# Fitting a minibinder to a bacterial response regulatory domain

A binder for this site has to cover greasy side chains while satisfying the charged ones right beside them. The target, a bacterial response regulatory domain-containing protein, presents a helical surface where acidic residues sit among isoleucines, next to a largely nonpolar loop. Burying an isoleucine is generally favorable, but burying a carboxylate is costly unless a polar partner replaces the water it loses.

All structures and binding effects described here are computed predictions, with no experimental measurements behind them.

Target sequence: MNHKAVPLKRIMCVEDDEDIRQILEIALQHIGQFEILLCENGERALQQVNNFQPDLIMLDVMMPVMDGPSTLTALREIPGGKEIPVIFMTAKVQPSEIKHYLSLGALDVIAKPFDPMTLPQQIETIWGKALRQD

Starting binder, 83 residues: SLRSIFRLAAEYILPPEVRKLFLEKAEEAVQLAKNPKNEQAAIAVARDLKEIVRKYGGLSEDVVEAIEERMVERVKREAAANA

A model of the two together, with the target as the first chain:
């Protein structure tokens, strides 16, 4: 019997721009066939994480009121959010900024704009690397 | 906003050489949607925009249909807001 790696099924996306949330839905639900929950801000993500139980959270860096790093900090303080891997999304990908986001514990950083056709595979590659622990 | 979703669709989905054509056509839909009586005309423009996405976006037909559905919904929402 062949065992598969732990599959990535449920992705929570936290993004304040309604139009970018719709593009994420196209990329991840329609193209990537993931089950997704779209949250418009960090507070909504905190409210929903225990109910949705995502395998992965994609988290926009720049959001009003509660930005991506602050949302990650808050997620790590609640039991349902403490262990869930995070990928940041950002329009600015200077190397020092990427290093900073990784130092916060993110699996990786994805640049905006992303390619909807390739985003699912990009995420699967990141997920596969995170699961490799021999 | 309606104009914002069209700008993002062009940026995320279309190759650079067709973005200007798409956005010039998209402005027709934006202007039509300002008057609720023009809702159907604005929807017709959104369907023309979908054809540009279908031709140049490199997306499967199912994805193109999902994009059209969202563009039409946003046109209807804009027209309703102006009623």
């Amino acid at each position: 019997m062949n065992h598969k790696a732990v599959p990535l099924k449920r992705i929570m996306c936290v993004e304040d721009d309604e139009d970018i949330r719709q593009i994420l839905e196209i990329a991840l639900q329609h193209i990537g066939q993931f089950e997704i929950l779209l949250c418009e801000n960090g507070e909504r993500a905190l409210q929903q994480v225990n109910n949705f139980q995502p395998d992965l959270i994609m988290l926009d860096v720049m959001m009003p009121v509660m930005d991506g790093p602050s949302t990650l900090t808050a997620l790590r303080e609640i039991p349902g959010g403490k262990e869930i891997p995070v990928i940041f999304m950002t329009a600015k990908v200077q190397p020092s900024e990427i290093k900073h986001y990784l130092s916060l514990g993110a699996l990786d950083v994805i640049a905006k704009p992303f390619d909807p056709m390739t985003l699912p595979q990009q995420i699967e590659t990141i997920w596969g690397k995170a699961l490799r622990q021999d | 906003s309606l104009r914002s979703i069209f700008r993002l669709a062009a940026e995320y989905i279309l190759p650079p050489e067709v973005r200007k054509l798409f956005l010039e056509k998209a402005e027709e839909a934006v202007q039509l949607a300002k008057n609720p009586k023009n809702e159907q005309a604005a929807i017709a423009v959104a369907r023309d925009l979908k054809e540009i996405v279908r031709k140049y976006g490199g997306l499967s037909e199912d994805v193109v249909e999902a994009i059209e559905e969202r563009m039409v919904e946003r046109v209807k929402r804009e027209a309703a807001a102006n009623a």

The binder meets the target through helix 1, helix 4 and a loop. Each design makes one edit to the running best, which is initially the starting binder.

## Nonpolar contacts on the two helices

Changing binder glutamate 11 to alanine decreases predicted affinity. In the starting binder, this helix 1 glutamate rests against Pro113 in the target's loop. Alanine may be too short to do the same, but the design yields no reliable model of the complex, so its contacts are unknown. Glu11 stays.

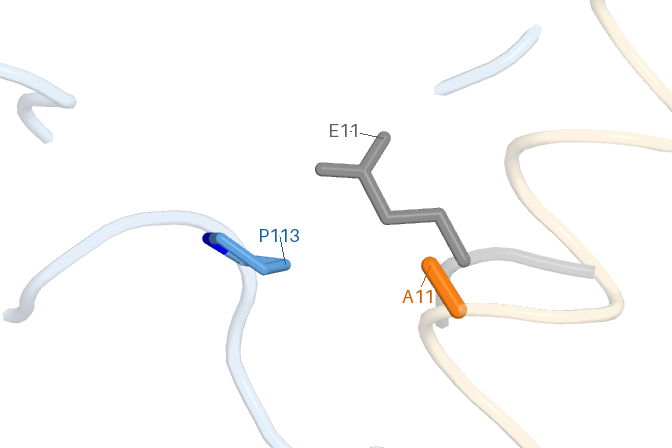
Glutamate 11 to alanine, with the old side chain in gray, the new one in orange and target Pro113 in blue. In every panel, a dashed line is a polar contact in that particular model; only those that persist from model to model count as bonds in the text.

On helix 4, the edit of valine 63 to leucine gives weaker predicted binding. Binder Val63 lies against target Ile31. Leucine is also nonpolar, but it is longer and branches farther from the backbone, so it may fit the space poorly. With no dependable bound structure, that remains a guess, and the starting binder is still the running best.

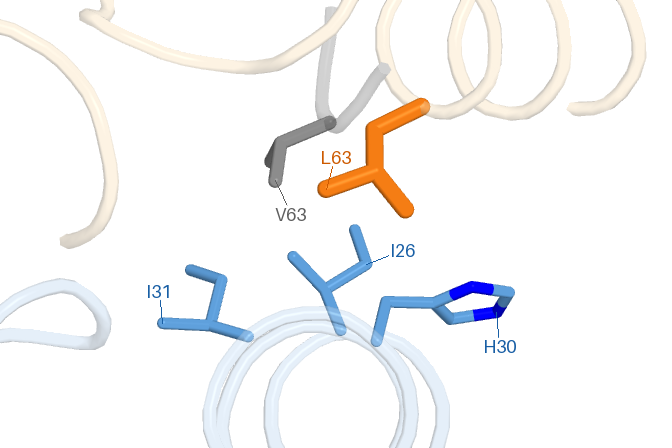
Valine 63 to leucine, near target Ile26, His30 and Ile31.

## Along helix 1

With binder leucine 8 changed to threonine, predicted affinity increases greatly. Leu8 touches only target Asp19, whereas Thr8 touches both Asp19 and Ile20. Farther along the helix, binder Tyr12 gains a contact with target Ile20, and binder Ile13 with target Ile23. A smaller, more polar side chain plausibly suits the neighboring carboxylate and lets the helix settle more closely. Thr8 is carried forward.

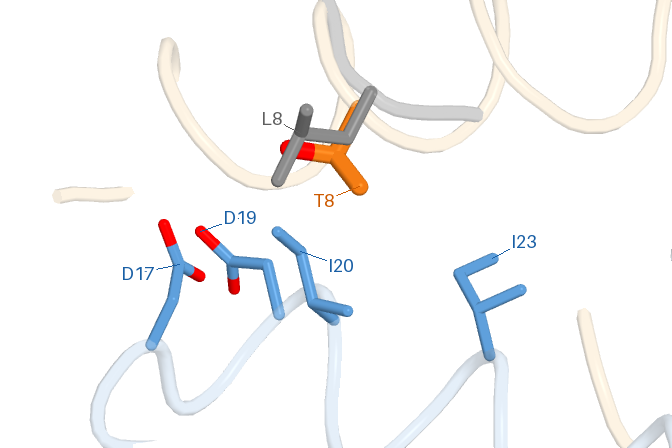
Leucine 8 to threonine, among target Asp17, Asp19, Ile20 and Ile23.

Editing binder glutamate 11 to leucine leaves predicted binding about the same. Both side chains lean on target Pro113. Taken with the alanine result, this suggests that the position needs enough length to reach the proline ring and that its charge matters little. The running best keeps Glu11.

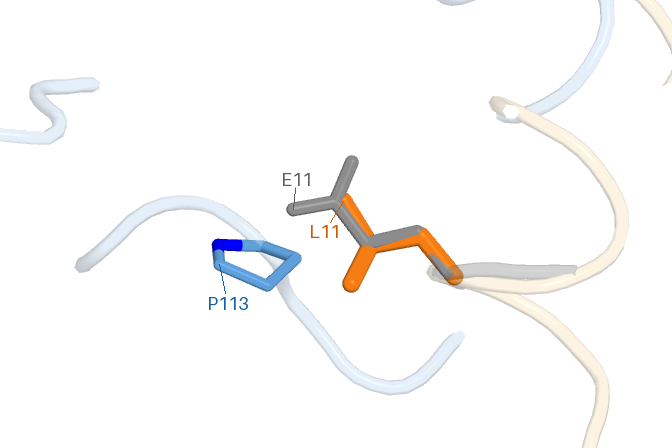
Glutamate 11 to leucine, beside target Pro113.

The next design changes binder alanine 9 to tyrosine, and predicted affinity is essentially unchanged. Ala9 only grazes target Ile23, while the tyrosine lies against both Ile23 and Ile26. However, binder Arg70 loses its own contact with Ile26, so the ring may simply be trading one contact for another. Ala9 is retained.

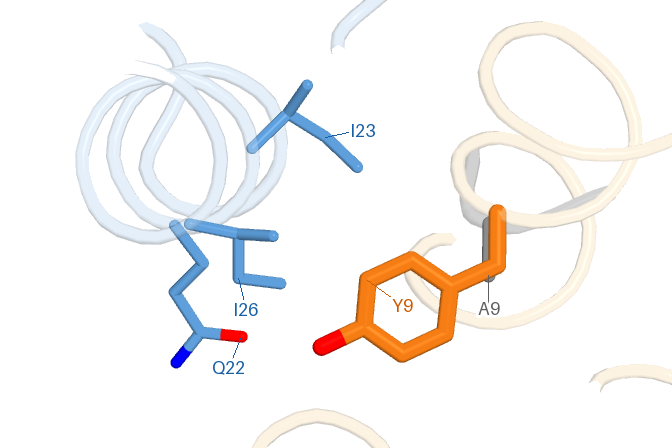
Alanine 9 to tyrosine, with target Gln22, Ile23 and Ile26.

## The acidic end of the target helix

Predicted binding is weaker when binder arginine 77 is changed to lysine. Arg77, on helix 4, forms a salt bridge with target Glu18, but Lys77 finds no lasting partner on the target. Both are positively charged, so arginine's longer reach and broad guanidinium group probably make the difference. Arg77 stays.

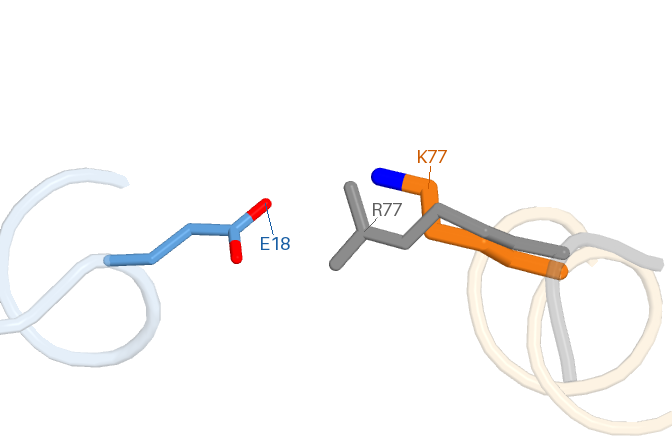
Arginine 77 to lysine, shown with target Glu18.

On helix 1, changing isoleucine 5 to phenylalanine increases predicted affinity. Both residues touch target Asp19 and make a backbone hydrogen bond to it, but the ring also reaches target Gln22. The binder's helix 4 contacts shift as well: Arg74 gains a hydrogen bond to Gln22, while Arg70 no longer rests on target Gln22 or Ile26. The benefit may come from this new arrangement around the glutamine. Phe5 joins Thr8 in the running best.

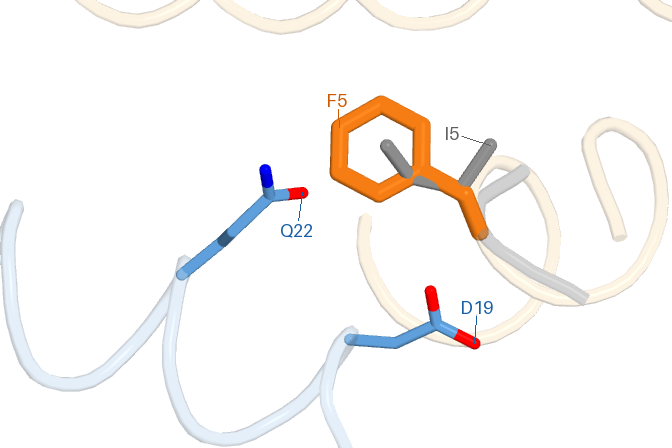
Isoleucine 5 to phenylalanine, next to target Asp19 and Gln22.

## Helix 1 across the target's helix and loop

Changing binder tyrosine 12 to arginine makes predicted binding much weaker. Tyr12 spans two parts of the target, touching Ile20 and Ile23 on the helix and Pro113 and Phe114 in the loop. Arginine keeps Ile23 and Pro113 and adds Pro116, but gives up Ile20 and Phe114. Binder Glu11 and Ile13 also lose their respective contacts with target Pro113 and Ile23, and binder Arg70 loses a hydrogen bond to target His30. A flexible, charged chain seems a poor substitute for a ring in this nonpolar patch, and the edit is dropped.

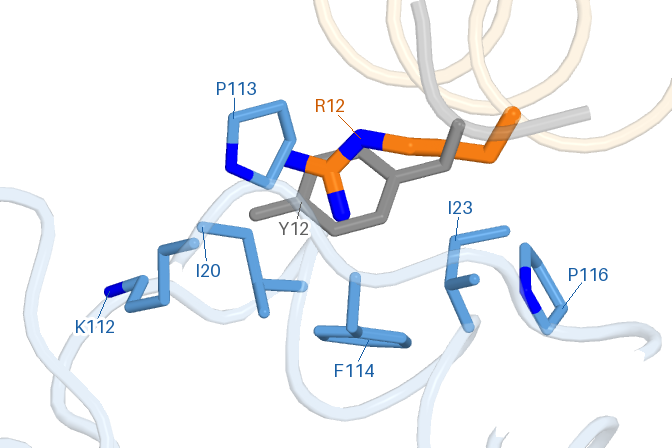
Tyrosine 12 to arginine, among target Ile20, Ile23, Pro113, Phe114 and Pro116.

When binder phenylalanine 5 is changed to asparagine, predicted affinity holds roughly steady. Asn5 still touches target Asp19 and hydrogen-bonds to both Asp19 and Gln22, while binder Arg70 regains its contact with Gln22. Polar bonds appear to make up for the lost ring. Phenylalanine and asparagine both engage Gln22, which isoleucine does not, and that may be what counts here. The running best keeps Phe5.

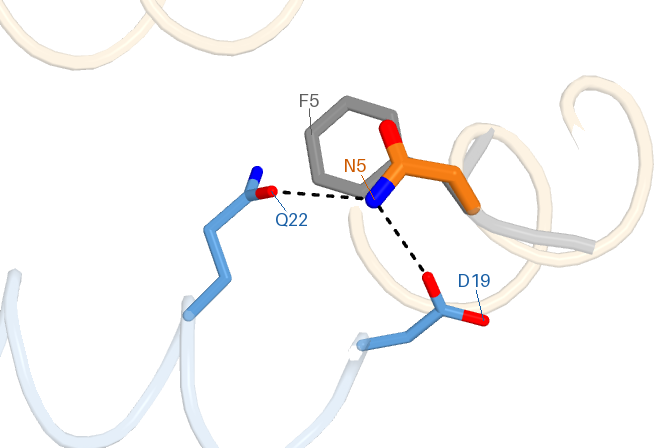
Phenylalanine 5 to asparagine, beside target Asp19 and Gln22.

The edit of binder tyrosine 12 to tryptophan sharply decreases predicted affinity. Trp12 touches the same target residues as tyrosine: Ile20, Ile23, Pro113 and Phe114. Elsewhere, binder Arg70 loses its hydrogen bond to target His30 and picks up a contact with Gln22. These changes do not readily explain so large a loss, although the bulkier ring may alter how the binder sits. Tyr12 remains.

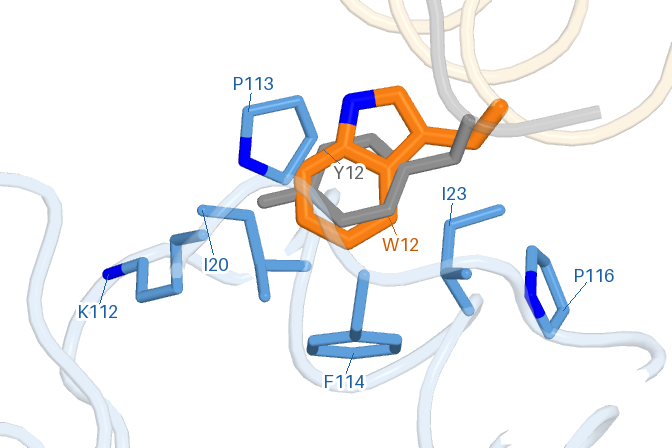
Tyrosine 12 to tryptophan, with target Ile20, Ile23, Pro113 and Phe114.

Near the start of helix 1, changing serine 4 to tyrosine weakens predicted binding. Binder Ser4 hydrogen-bonds to target Asp19, whereas the tyrosine only lies against Asp19 and bonds to target Asp17 instead. Binder Phe5 loses both its backbone hydrogen bond to Asp19 and its contact with target Gln22, which binder Arg70 now touches. The small serine probably allows a close approach that the ring obstructs, and it stays in the running best.

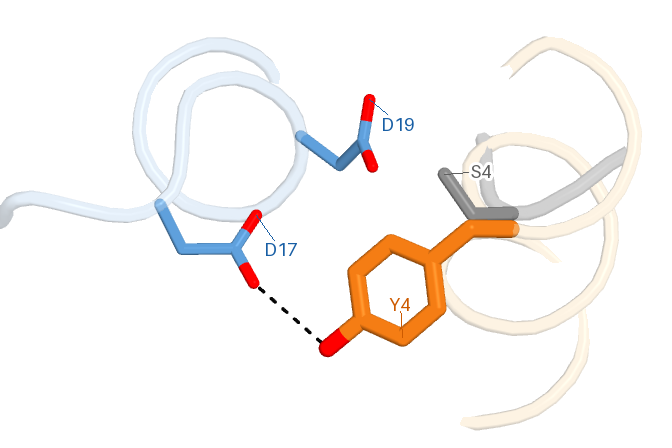
Serine 4 to tyrosine, near target Asp17 and Asp19.

Predicted binding is far weaker in the design that changes binder tyrosine 12 to isoleucine. Ile12 reaches target Ile23, Phe114 and Pro116 but misses Ile20 and Pro113. As with arginine, binder Glu11 and Ile13 lose contacts, and the bond from binder Arg70 to target His30 disappears. Nonpolar character alone is apparently not enough, and the three replacements together point to tyrosine's particular size and shape. Tyr12 is kept.

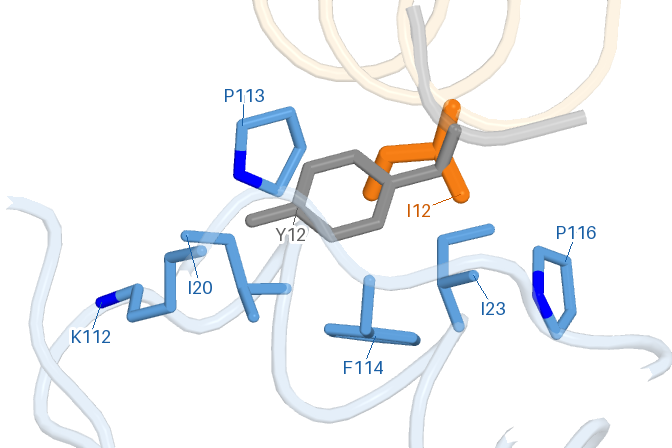
Tyrosine 12 to isoleucine, among target Ile20, Ile23, Pro113, Phe114 and Pro116.

## The binder's loop and helix 4

In the binder's loop, changing leucine 59 to phenylalanine gives stronger predicted binding. Leu59 touches target Met117, while Phe59 reaches both Met117 and Ile31. The larger ring seems to bridge these two nonpolar side chains well enough to outweigh a lost contact between binder Ile13 and target Ile23. Phe59 is carried forward with Phe5 and Thr8.

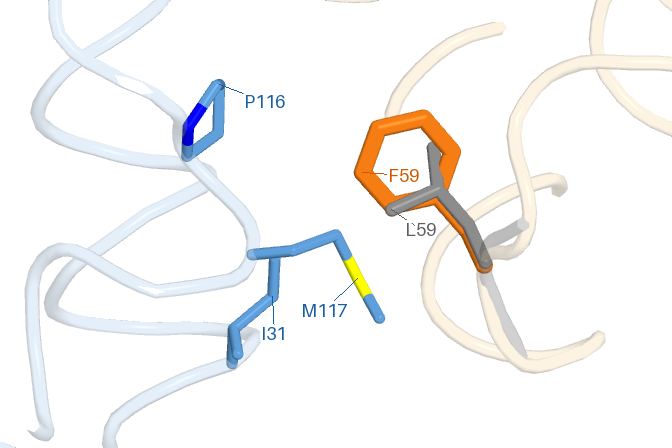
Leucine 59 to phenylalanine, with target Ile31, Pro116 and Met117.

Changing binder arginine 70 to histidine makes little difference to predicted affinity. The salt bridge with target Glu25 gives way to a hydrogen bond with Gln22 and contacts with Gln22 and Ile26. Binder Arg74 also comes to rest on Gln22, while binder Phe5 loses its backbone hydrogen bond to target Asp19. The gains and losses may roughly cancel, and Arg70 stays.

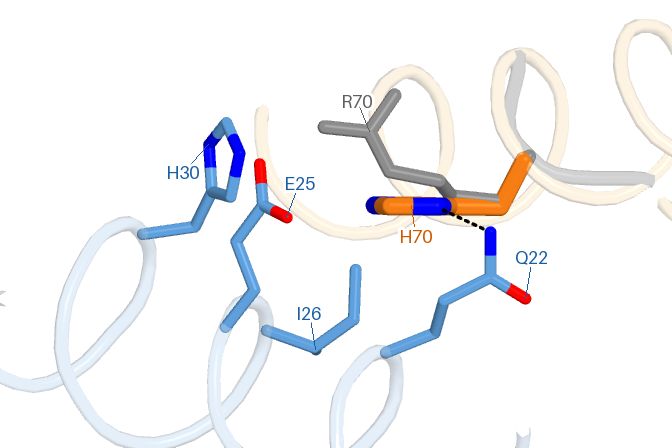
Arginine 70 to histidine, near target Gln22, Glu25, Ile26 and His30.

With binder phenylalanine 59 changed to isoleucine, predicted affinity decreases. Like leucine, Ile59 touches target Met117 without reaching Ile31. Binder Ile67 also loses contact with target Ile26, and a new salt bridge from binder Arg74 to target Glu18 apparently does not compensate. This supports the idea that position 59 benefits from spanning both nonpolar partners. The running best retains Phe59.

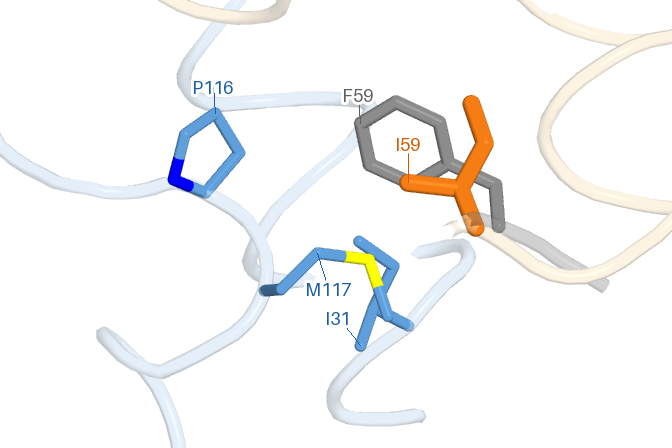
Phenylalanine 59 to isoleucine, beside target Ile31, Pro116 and Met117.

Editing binder arginine 70 to lysine leaves predicted binding much as it is. Lysine preserves the salt bridge with target Glu25. The same substitution at position 77 loses its bridge, which suggests that local geometry decides whether these two bases are interchangeable. The edit is not carried forward.

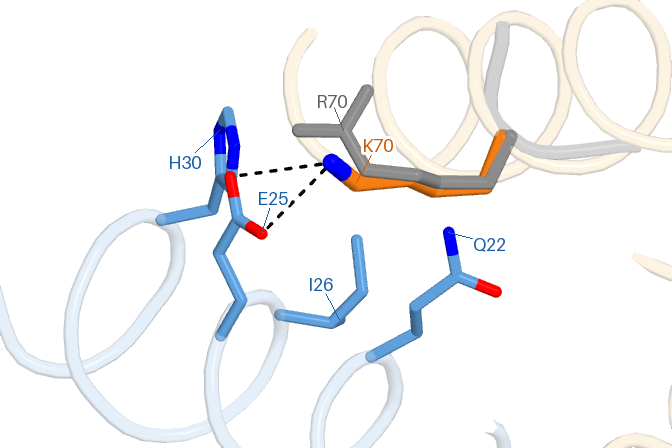
Arginine 70 to lysine, with target Gln22, Glu25, Ile26 and His30.

## The whole interface

The best design overall combines isoleucine 5 to phenylalanine, leucine 8 to threonine and leucine 59 to phenylalanine. Its predicted binding is much stronger than that of the starting binder, and its interface is modelled with confidence.

Final sequence: SLRSFFRTAAEYILPPEVRKLFLEKAEEAVQLAKNPKNEQAAIAVARDLKEIVRKYGGFSEDVVEAIEERMVERVKREAAANA

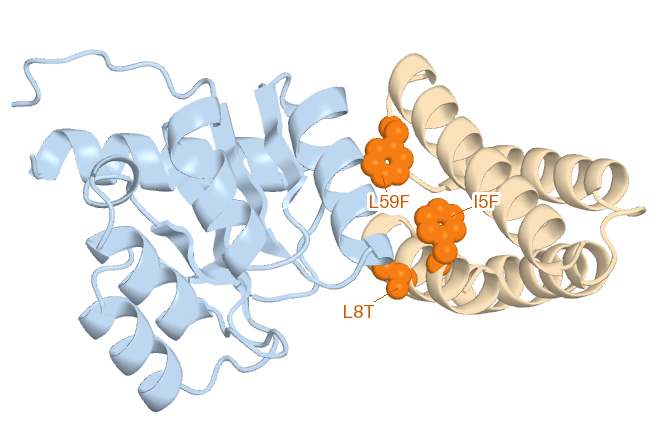
The final complex, with the target in pale blue, the binder in pale orange and the side chains that differ from the start as orange spheres.

On the target's nonpolar surface, the predictions favor two aromatic binder residues that each span helix and loop. Tyr12 covers target Ile20, Ile23, Pro113 and Phe114, while Phe59 links target Ile31 and Met117. Binder Val63, Ala66 and Ile67 lie over target Ile26, His30 and Ile31, and binder position 11 appears to need enough length to reach Pro113.

On the acidic surface, the predictions favor small polar residues close in and long basic ones reaching across. Binder Ser4 and Thr8 sit against target Asp19, while binder Arg74 and Arg77 pair with Asp19 and Glu18, respectively. Binder position 5 does best with a side chain that engages target Gln22, through either a ring or a hydrogen bond. Position 70 is more forgiving, accepting arginine, lysine or histidine.

Above all, the predictions argue against replacing binder Tyr12, even with the aromatic tryptophan. They also disfavor tyrosine at position 4, isoleucine at 5, leucine at 8 or 63, alanine at 11, leucine or isoleucine at 59, and lysine at 77.